Scientist: The target is a DUF4237 domain-containing protein from Eubacteriales, with this sequence: MFKEGKSFDEVKKVVEGGLSESGLDSGLTQSQIEKIVNTPKGSRPDPSSYLSQEYIEAHLAQFNDGVSVIQTEWAYKRYSEINGFVGVPDDNSLFVMPKNYCDDVIERANGNISIIEKELGFPEGYFSDGGGLIRIDAPNTPELNIRIPSGNETGANIHWIPGGKTSGGVPEAITNTIPLKDTTITRIDVD

The starting design is an 87-residue minibinder: MKELETRYRVEVTPPGTRLMPAHVVYLDEEELVELLEEYGLEIDPDEDIETVLEENGVMSTNDGIISYQLVLGLHVIEVTKIQVPKR

How does it sit on the target?

Colleague: The binder's first two strands and the loop between them make most of the contact. Its Met20 and Pro21 rest on target residues that include Val69, Ile70, Leu94 and Phe122, while its second strand passes the target's Tyr79 and Val88. All the structures and changes in binding here are predictions, not measurements.

Scientist: In that second strand, the binder's His23 lies against the target's Tyr79. What does histidine 23 to isoleucine do?

Colleague: The mutant is predicted to bind far better and becomes the baseline. Ile23 still meets Tyr79, and a nonpolar side chain probably suits that ring better than polar histidine does. Contacts also shift elsewhere, with the binder's Gly16 and Thr17 gaining hydrogen bonds, so the benefit may not be wholly local.

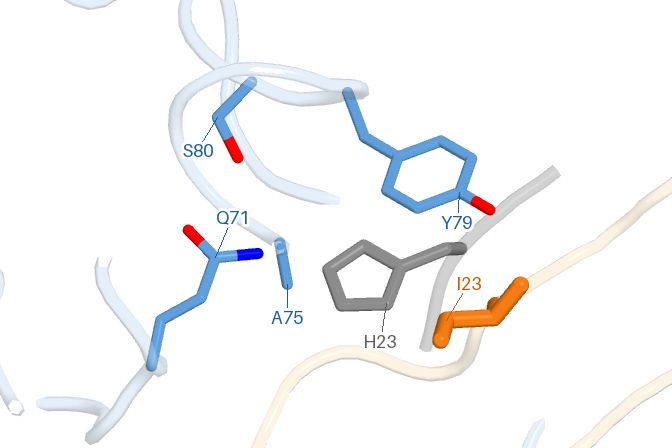
Histidine 23 to isoleucine, with the old side chain gray, the new one orange, and target residues including Ala75 and Tyr79 blue. Dashes in these pictures mark polar contacts in a single prediction; the discussion ignores those that don't recur across predictions.

Scientist: The binder's loop residue Arg18 touches the target's Phe95, Gly155 and Trp160 and forms a salt bridge with Glu172. What about arginine 18 to serine?

Colleague: It ranks far worse. Of those partners, serine keeps only Phe95, and the binder's Leu19 loses a backbone hydrogen bond to the target's Ile70. Arginine's reach and charge seem to help seat the whole loop.

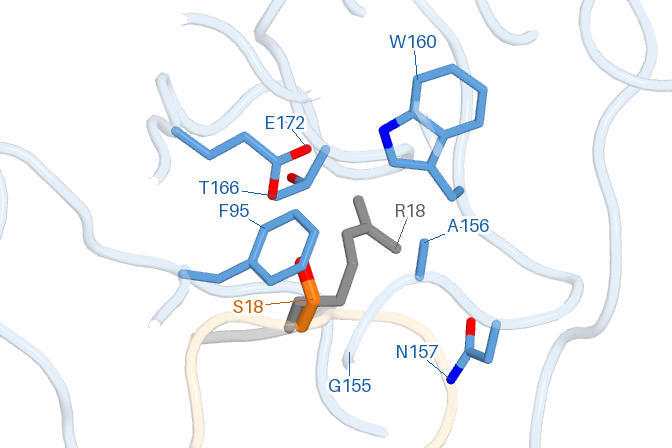
Arginine 18 to serine, near the target's Phe95, Trp160 and Glu172.

Scientist: And valine 24 to methionine, where the binder's second strand meets the target's Val88?

Colleague: That is predicted to weaken binding greatly. The mutant has no reliable placement on the target, so its contacts are unknown. Possibly a long side chain cannot fit where compact valine does.

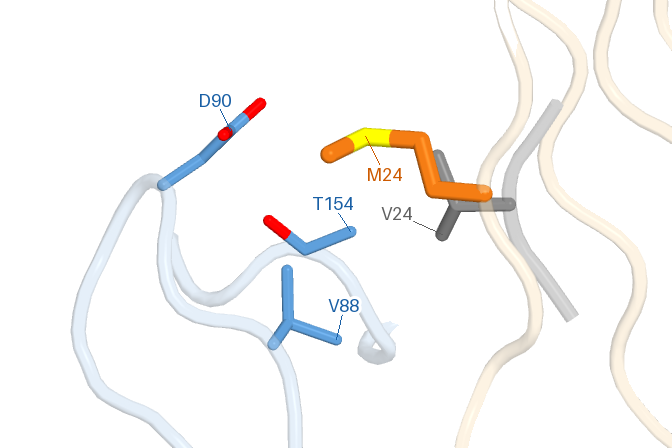
Valine 24 to methionine, with the target's Val88, Asp90 and Thr154.

Scientist: Back beside the target's Tyr79, how does isoleucine 23 to leucine fare?

Colleague: It ranks about the same, and Ile23 stays. Leucine also lies against the ring, suggesting that nonpolar character matters more here than where the side chain branches.

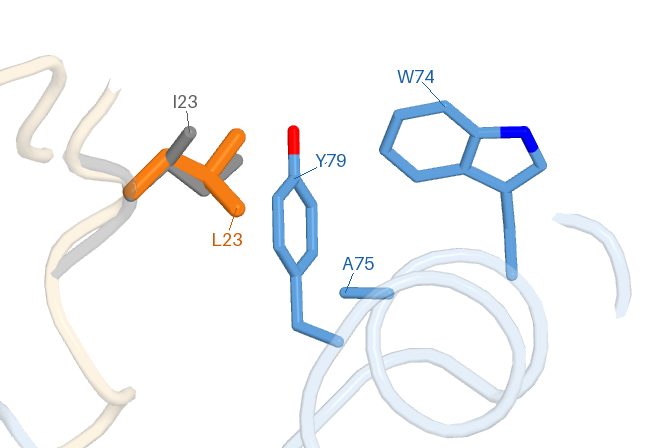
Isoleucine 23 to leucine, beside the target's Trp74, Ala75 and Tyr79.

Scientist: Besides its backbone bond, the binder's Leu19 nestles against the target's Val96, Met97, Thr166 and Val170. What happens with leucine 19 to arginine?

Colleague: The mutation is computed to be highly unfavorable, and no trustworthy bound arrangement emerges. That patch is largely hydrophobic, so the likely problem is stripping water from a charged group to put it there.

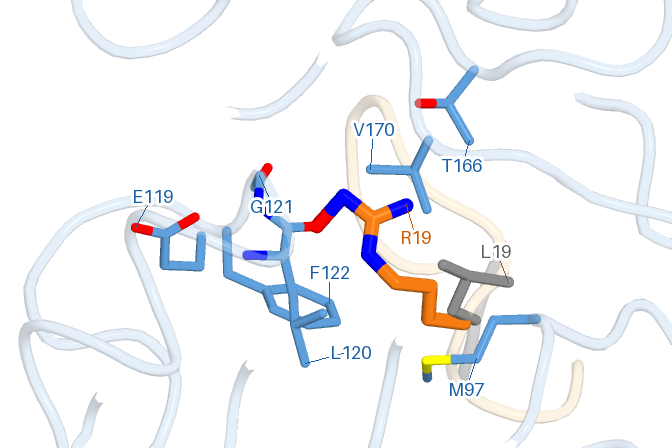
Leucine 19 to arginine, among the target's Met97, Phe122, Thr166 and Val170.

Scientist: On the binder's first strand, Arg9 forms a salt bridge with the target's Asp90 and a hydrogen bond with Thr154. What of arginine 9 to glutamate?

Colleague: This mutant is predicted to bind far worse. Its position on the target is uncertain, but reversing the charge would presumably turn attraction to Asp90 into repulsion.

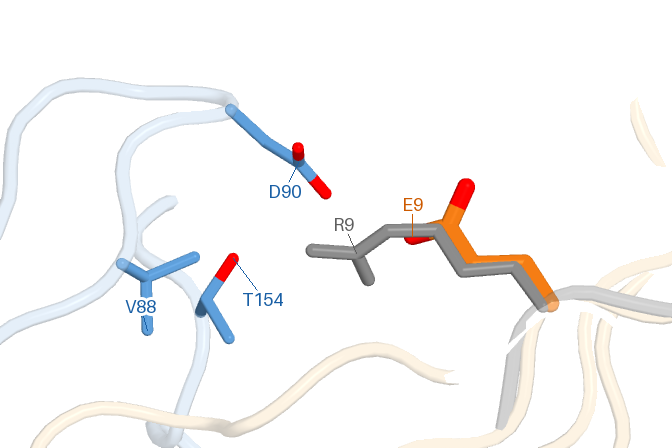
Arginine 9 to glutamate, laid onto the earlier design's pose, with the target's Val88, Asp90 and Thr154.

Scientist: Returning to the binder residue that pairs with the target's Glu172 and leans on Trp160, what does arginine 18 to valine give?

Colleague: It ranks worse than the baseline. Valine only grazes the target's Phe95, Asn157 and Glu172, and the binder's Leu19 again loses its backbone bond. Like serine, valine is short and uncharged, which probably explains why neither can stand in for arginine.

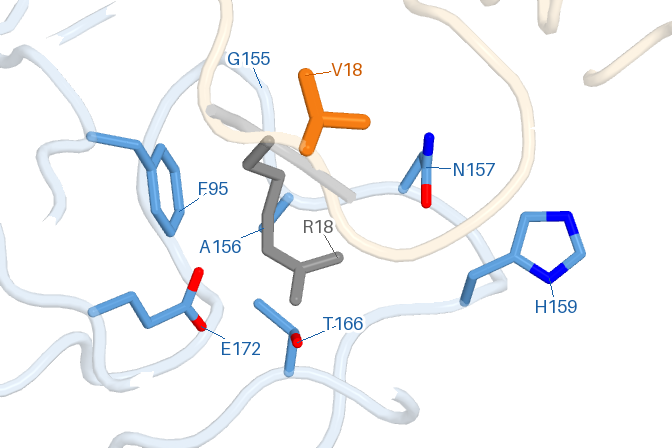
Arginine 18 to valine, near the target's Phe95, Asn157 and Glu172.

Scientist: The binder's Glu11, on the first strand, makes a salt bridge with the target's Lys41, touches Thr154 and hydrogen bonds to the Gly155 backbone. How about glutamate 11 to tyrosine?

Colleague: Binding is predicted to weaken sharply, and there is no dependable picture of the complex. A neutral ring cannot supply the salt bridge and may be too bulky for the site.

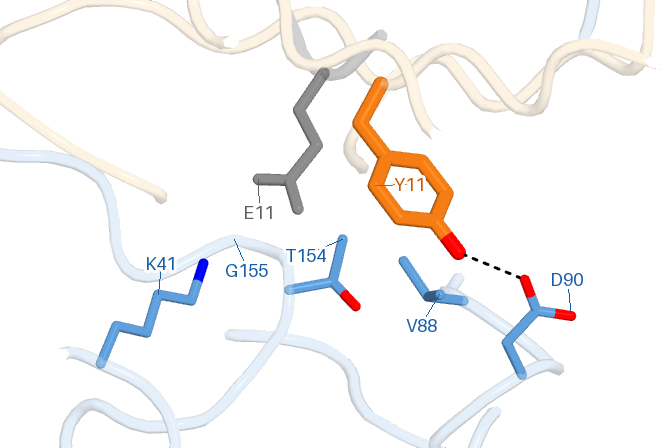
Glutamate 11 to tyrosine, with the target's Lys41, Thr154 and Gly155.

Scientist: Val25, on the binder's second strand, just brushes the target's Tyr79. What does valine 25 to lysine do?

Colleague: It ranks better, so Lys25 joins Ile23 in the baseline. The lysine sits near the target's Arg78, a like charge that would ordinarily repel it. The binder's Met20 picks up contact with the target's Gln71, but the contacts don't clearly explain the gain.

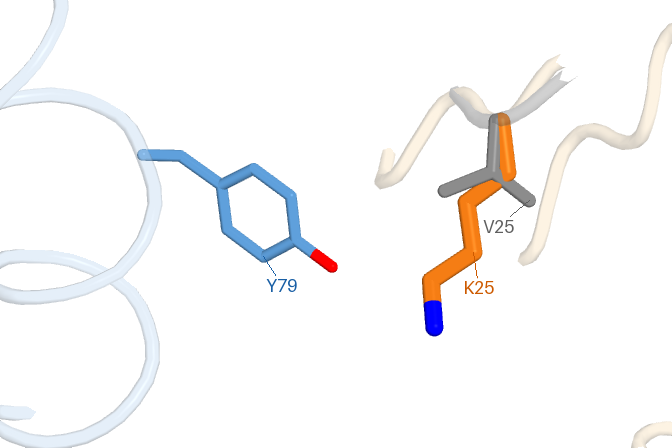
Valine 25 to lysine, beside the target's Tyr79.

Scientist: In another binder loop, Leu74 rests on the target's Pro123 and Tyr126. What about leucine 74 to phenylalanine?

Colleague: That is computed to be unfavorable. Phenylalanine keeps both partners and adds the target's Gly125, so touching more residues is no guarantee of a gain. The rigid ring may fit less comfortably, though the contacts show no clear cause.

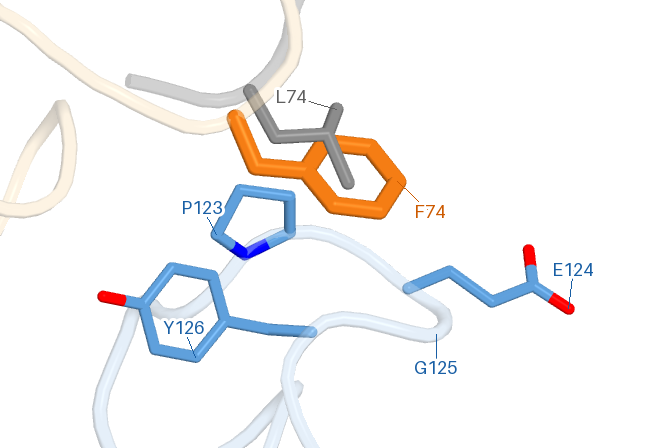
Leucine 74 to phenylalanine, along the target's Pro123, Gly125 and Tyr126.

Scientist: Next door, on the binder's fifth strand, His75 also contacts the target's Tyr126. How does histidine 75 to tryptophan compare?

Colleague: The mutant is predicted to bind worse. Tryptophan lies against the same tyrosine and finds no new partner. Its bulk might be awkward there, but that is a guess.

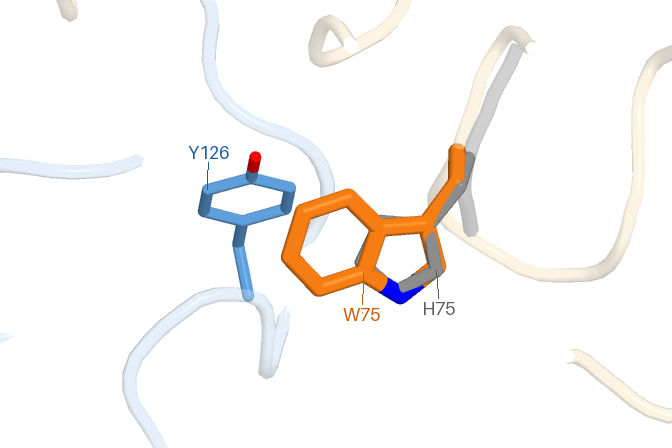
Histidine 75 to tryptophan, next to the target's Tyr126.

Scientist: The binder's Tyr26, on the second strand, touches the target's Asp90 and hydrogen bonds to it. And tyrosine 26 to arginine?

Colleague: Predicted binding is essentially unchanged, and the baseline keeps tyrosine. Arginine forms a salt bridge with Asp90, apparently trading one polar interaction for another of similar worth.

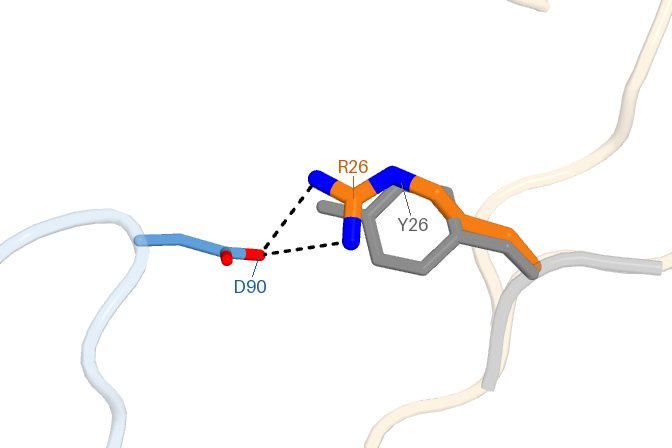
Tyrosine 26 to arginine, with the target's Asp90.

Scientist: What about glutamate 11 to histidine, at the binder position that pairs with the target's Lys41?

Colleague: It ranks far worse. Histidine touches the target's Thr154 and hydrogen bonds to its backbone, but the links to Lys41 and Gly155 are gone. Together with the tyrosine mutant, this suggests that the negative charge matters.

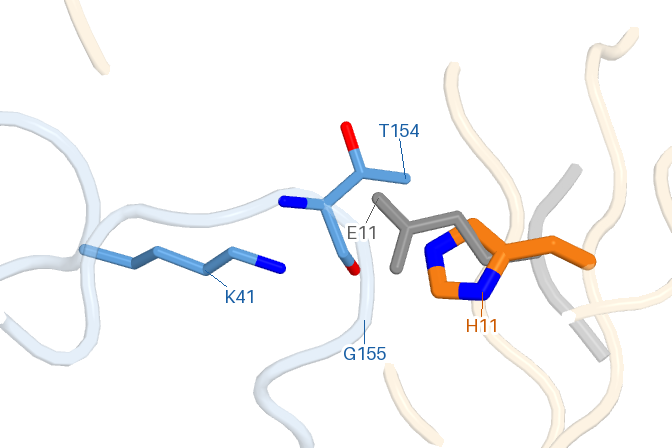
Glutamate 11 to histidine, near the target's Lys41, Thr154 and Gly155.

Scientist: The binder's loop residue Pro21 sits among the target's Val69, Gln71, Val86 and Leu94. What comes of proline 21 to asparagine?

Colleague: It is predicted to weaken binding. Asparagine makes hydrogen bonds with the target's Ile70, Ser80 and Gly87 but gives up Val69 and Leu94. Those bonds probably fail to repay the loss of proline's nonpolar surface and rigidity, since polar groups can bond with water anyway.

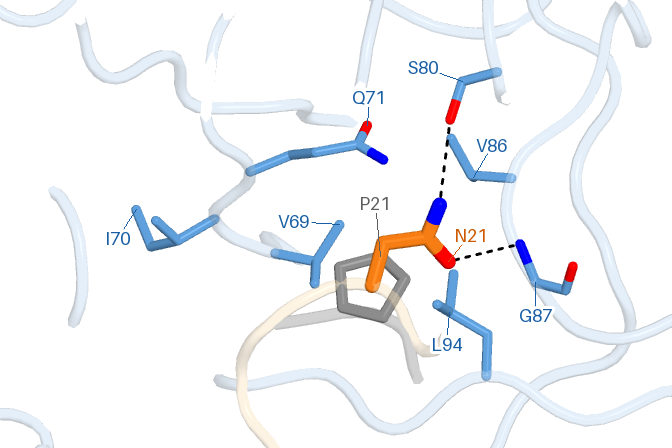
Proline 21 to asparagine, among the target's Val69, Ser80, Val86 and Leu94.

Scientist: Its neighbor Met20 contacts the target's Gln71, Phe122, Tyr126 and Phe127. How does methionine 20 to aspartate do?

Colleague: This one ranks worse. Aspartate still meets Phe122 and Tyr126, even hydrogen bonding to the tyrosine, but no longer reaches Gln71 or Phe127. A short, charged side chain is likely a poor match for an aromatic cluster.

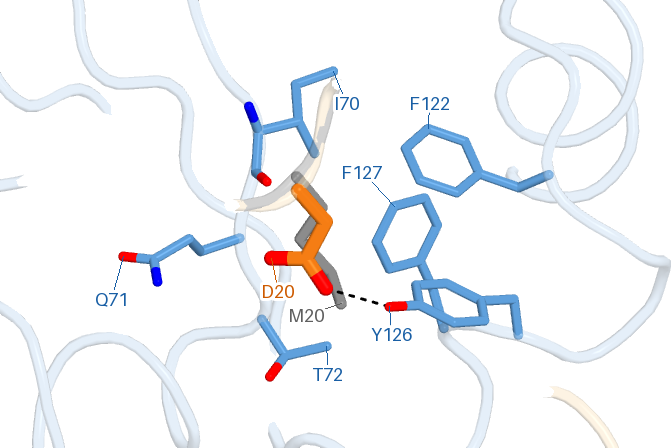
Methionine 20 to aspartate, with the target's Gln71, Phe122, Tyr126 and Phe127.

Scientist: Earlier in that loop, the binder's Pro15 lies against the target's Pro123 and His159. What does proline 15 to asparagine do?

Colleague: The mutation is computed to be favorable and enters the baseline. Asn15 hydrogen bonds to His159. The binder's Gly16 switches its backbone bond from the target's Ser167 to Asn157, and the binder's Thr17 gains one to the target's Gly121. Replacing proline may let the loop settle more closely while adding a polar contact.

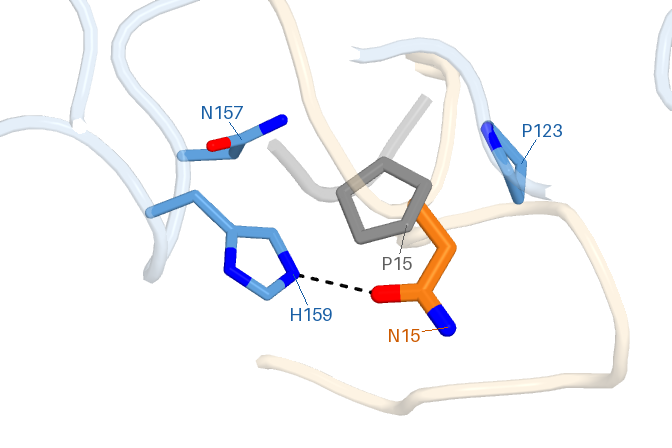
Proline 15 to asparagine, near the target's Pro123, Asn157 and His159.

Scientist: On the binder's third strand, Asn62 touches the target's Pro40 and hydrogen bonds to Ser43 and the Lys41 backbone. What about asparagine 62 to serine?

Colleague: It ranks about level with the baseline, which retains Asn62. Serine keeps only the bond to Ser43, so the other contacts seem to contribute little.

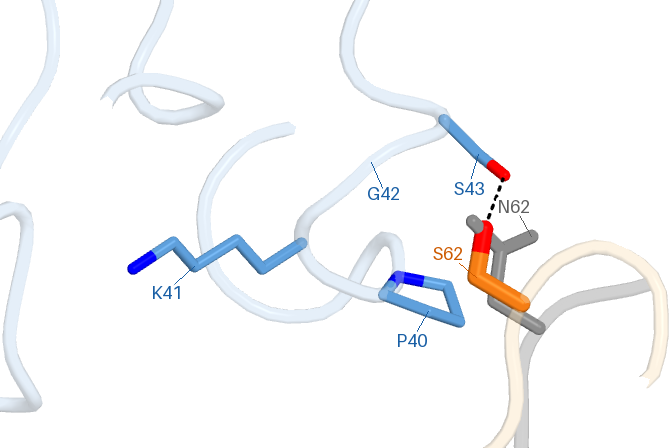
Asparagine 62 to serine, beside the target's Pro40, Lys41 and Ser43.

Scientist: And histidine 75 to valine, where the binder leans on the target's Tyr126?

Colleague: That is computed to be roughly neutral, and His75 stays. Valine hardly reaches the tyrosine. Considering tryptophan too, this position appears to tolerate a smaller side chain more readily than a larger one.

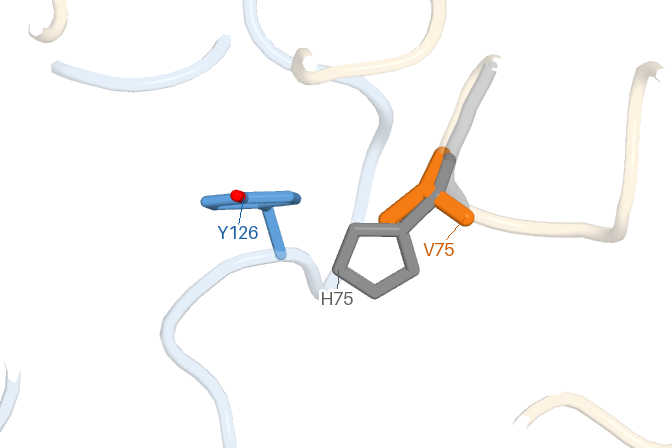
Histidine 75 to valine, next to the target's Tyr126.

Scientist: Which design ranks best overall?

Colleague: The one combining histidine 23 to isoleucine, valine 25 to lysine and proline 15 to asparagine. It is predicted to bind far better than the start, with a confidently modelled interface. Its sequence is: MKELETRYRVEVTPNGTRLMPAIVKYLDEEELVELLEEYGLEIDPDEDIETVLEENGVMSTNDGIISYQLVLGLHVIEVTKIQVPKR

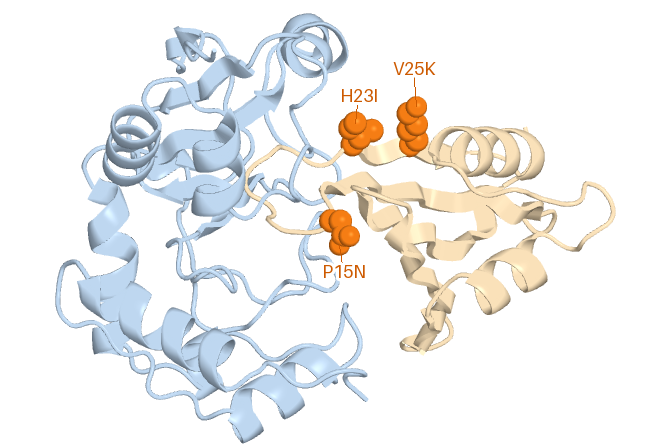
The whole final complex, with the target pale blue, the binder pale orange, and side chains that differ from the start as orange spheres.

Scientist: So what does this target want from a binder?

Colleague: The predictions favor a nonpolar center supported by matched charges. The binder's Arg9, Glu11 and Arg18 pair with the target's Asp90, Lys41 and Glu172, respectively, and every replacement tried for them ranks lower. In the center, the preference is for hydrophobic Leu19, Met20 and Pro21, a compact Val24, and isoleucine or leucine at binder position 23, facing the target's Tyr79.

Around that center, the predictions favor a hydrogen-bonding asparagine at binder position 15 and, for unclear reasons, lysine at 25. Positions 26, 62 and 75 allow some latitude, accepting arginine, serine and valine, respectively. They argue against removing or reversing the three paired charges, putting charged or polar side chains at 19 to 21, and adding bulk at 24, 74 or 75.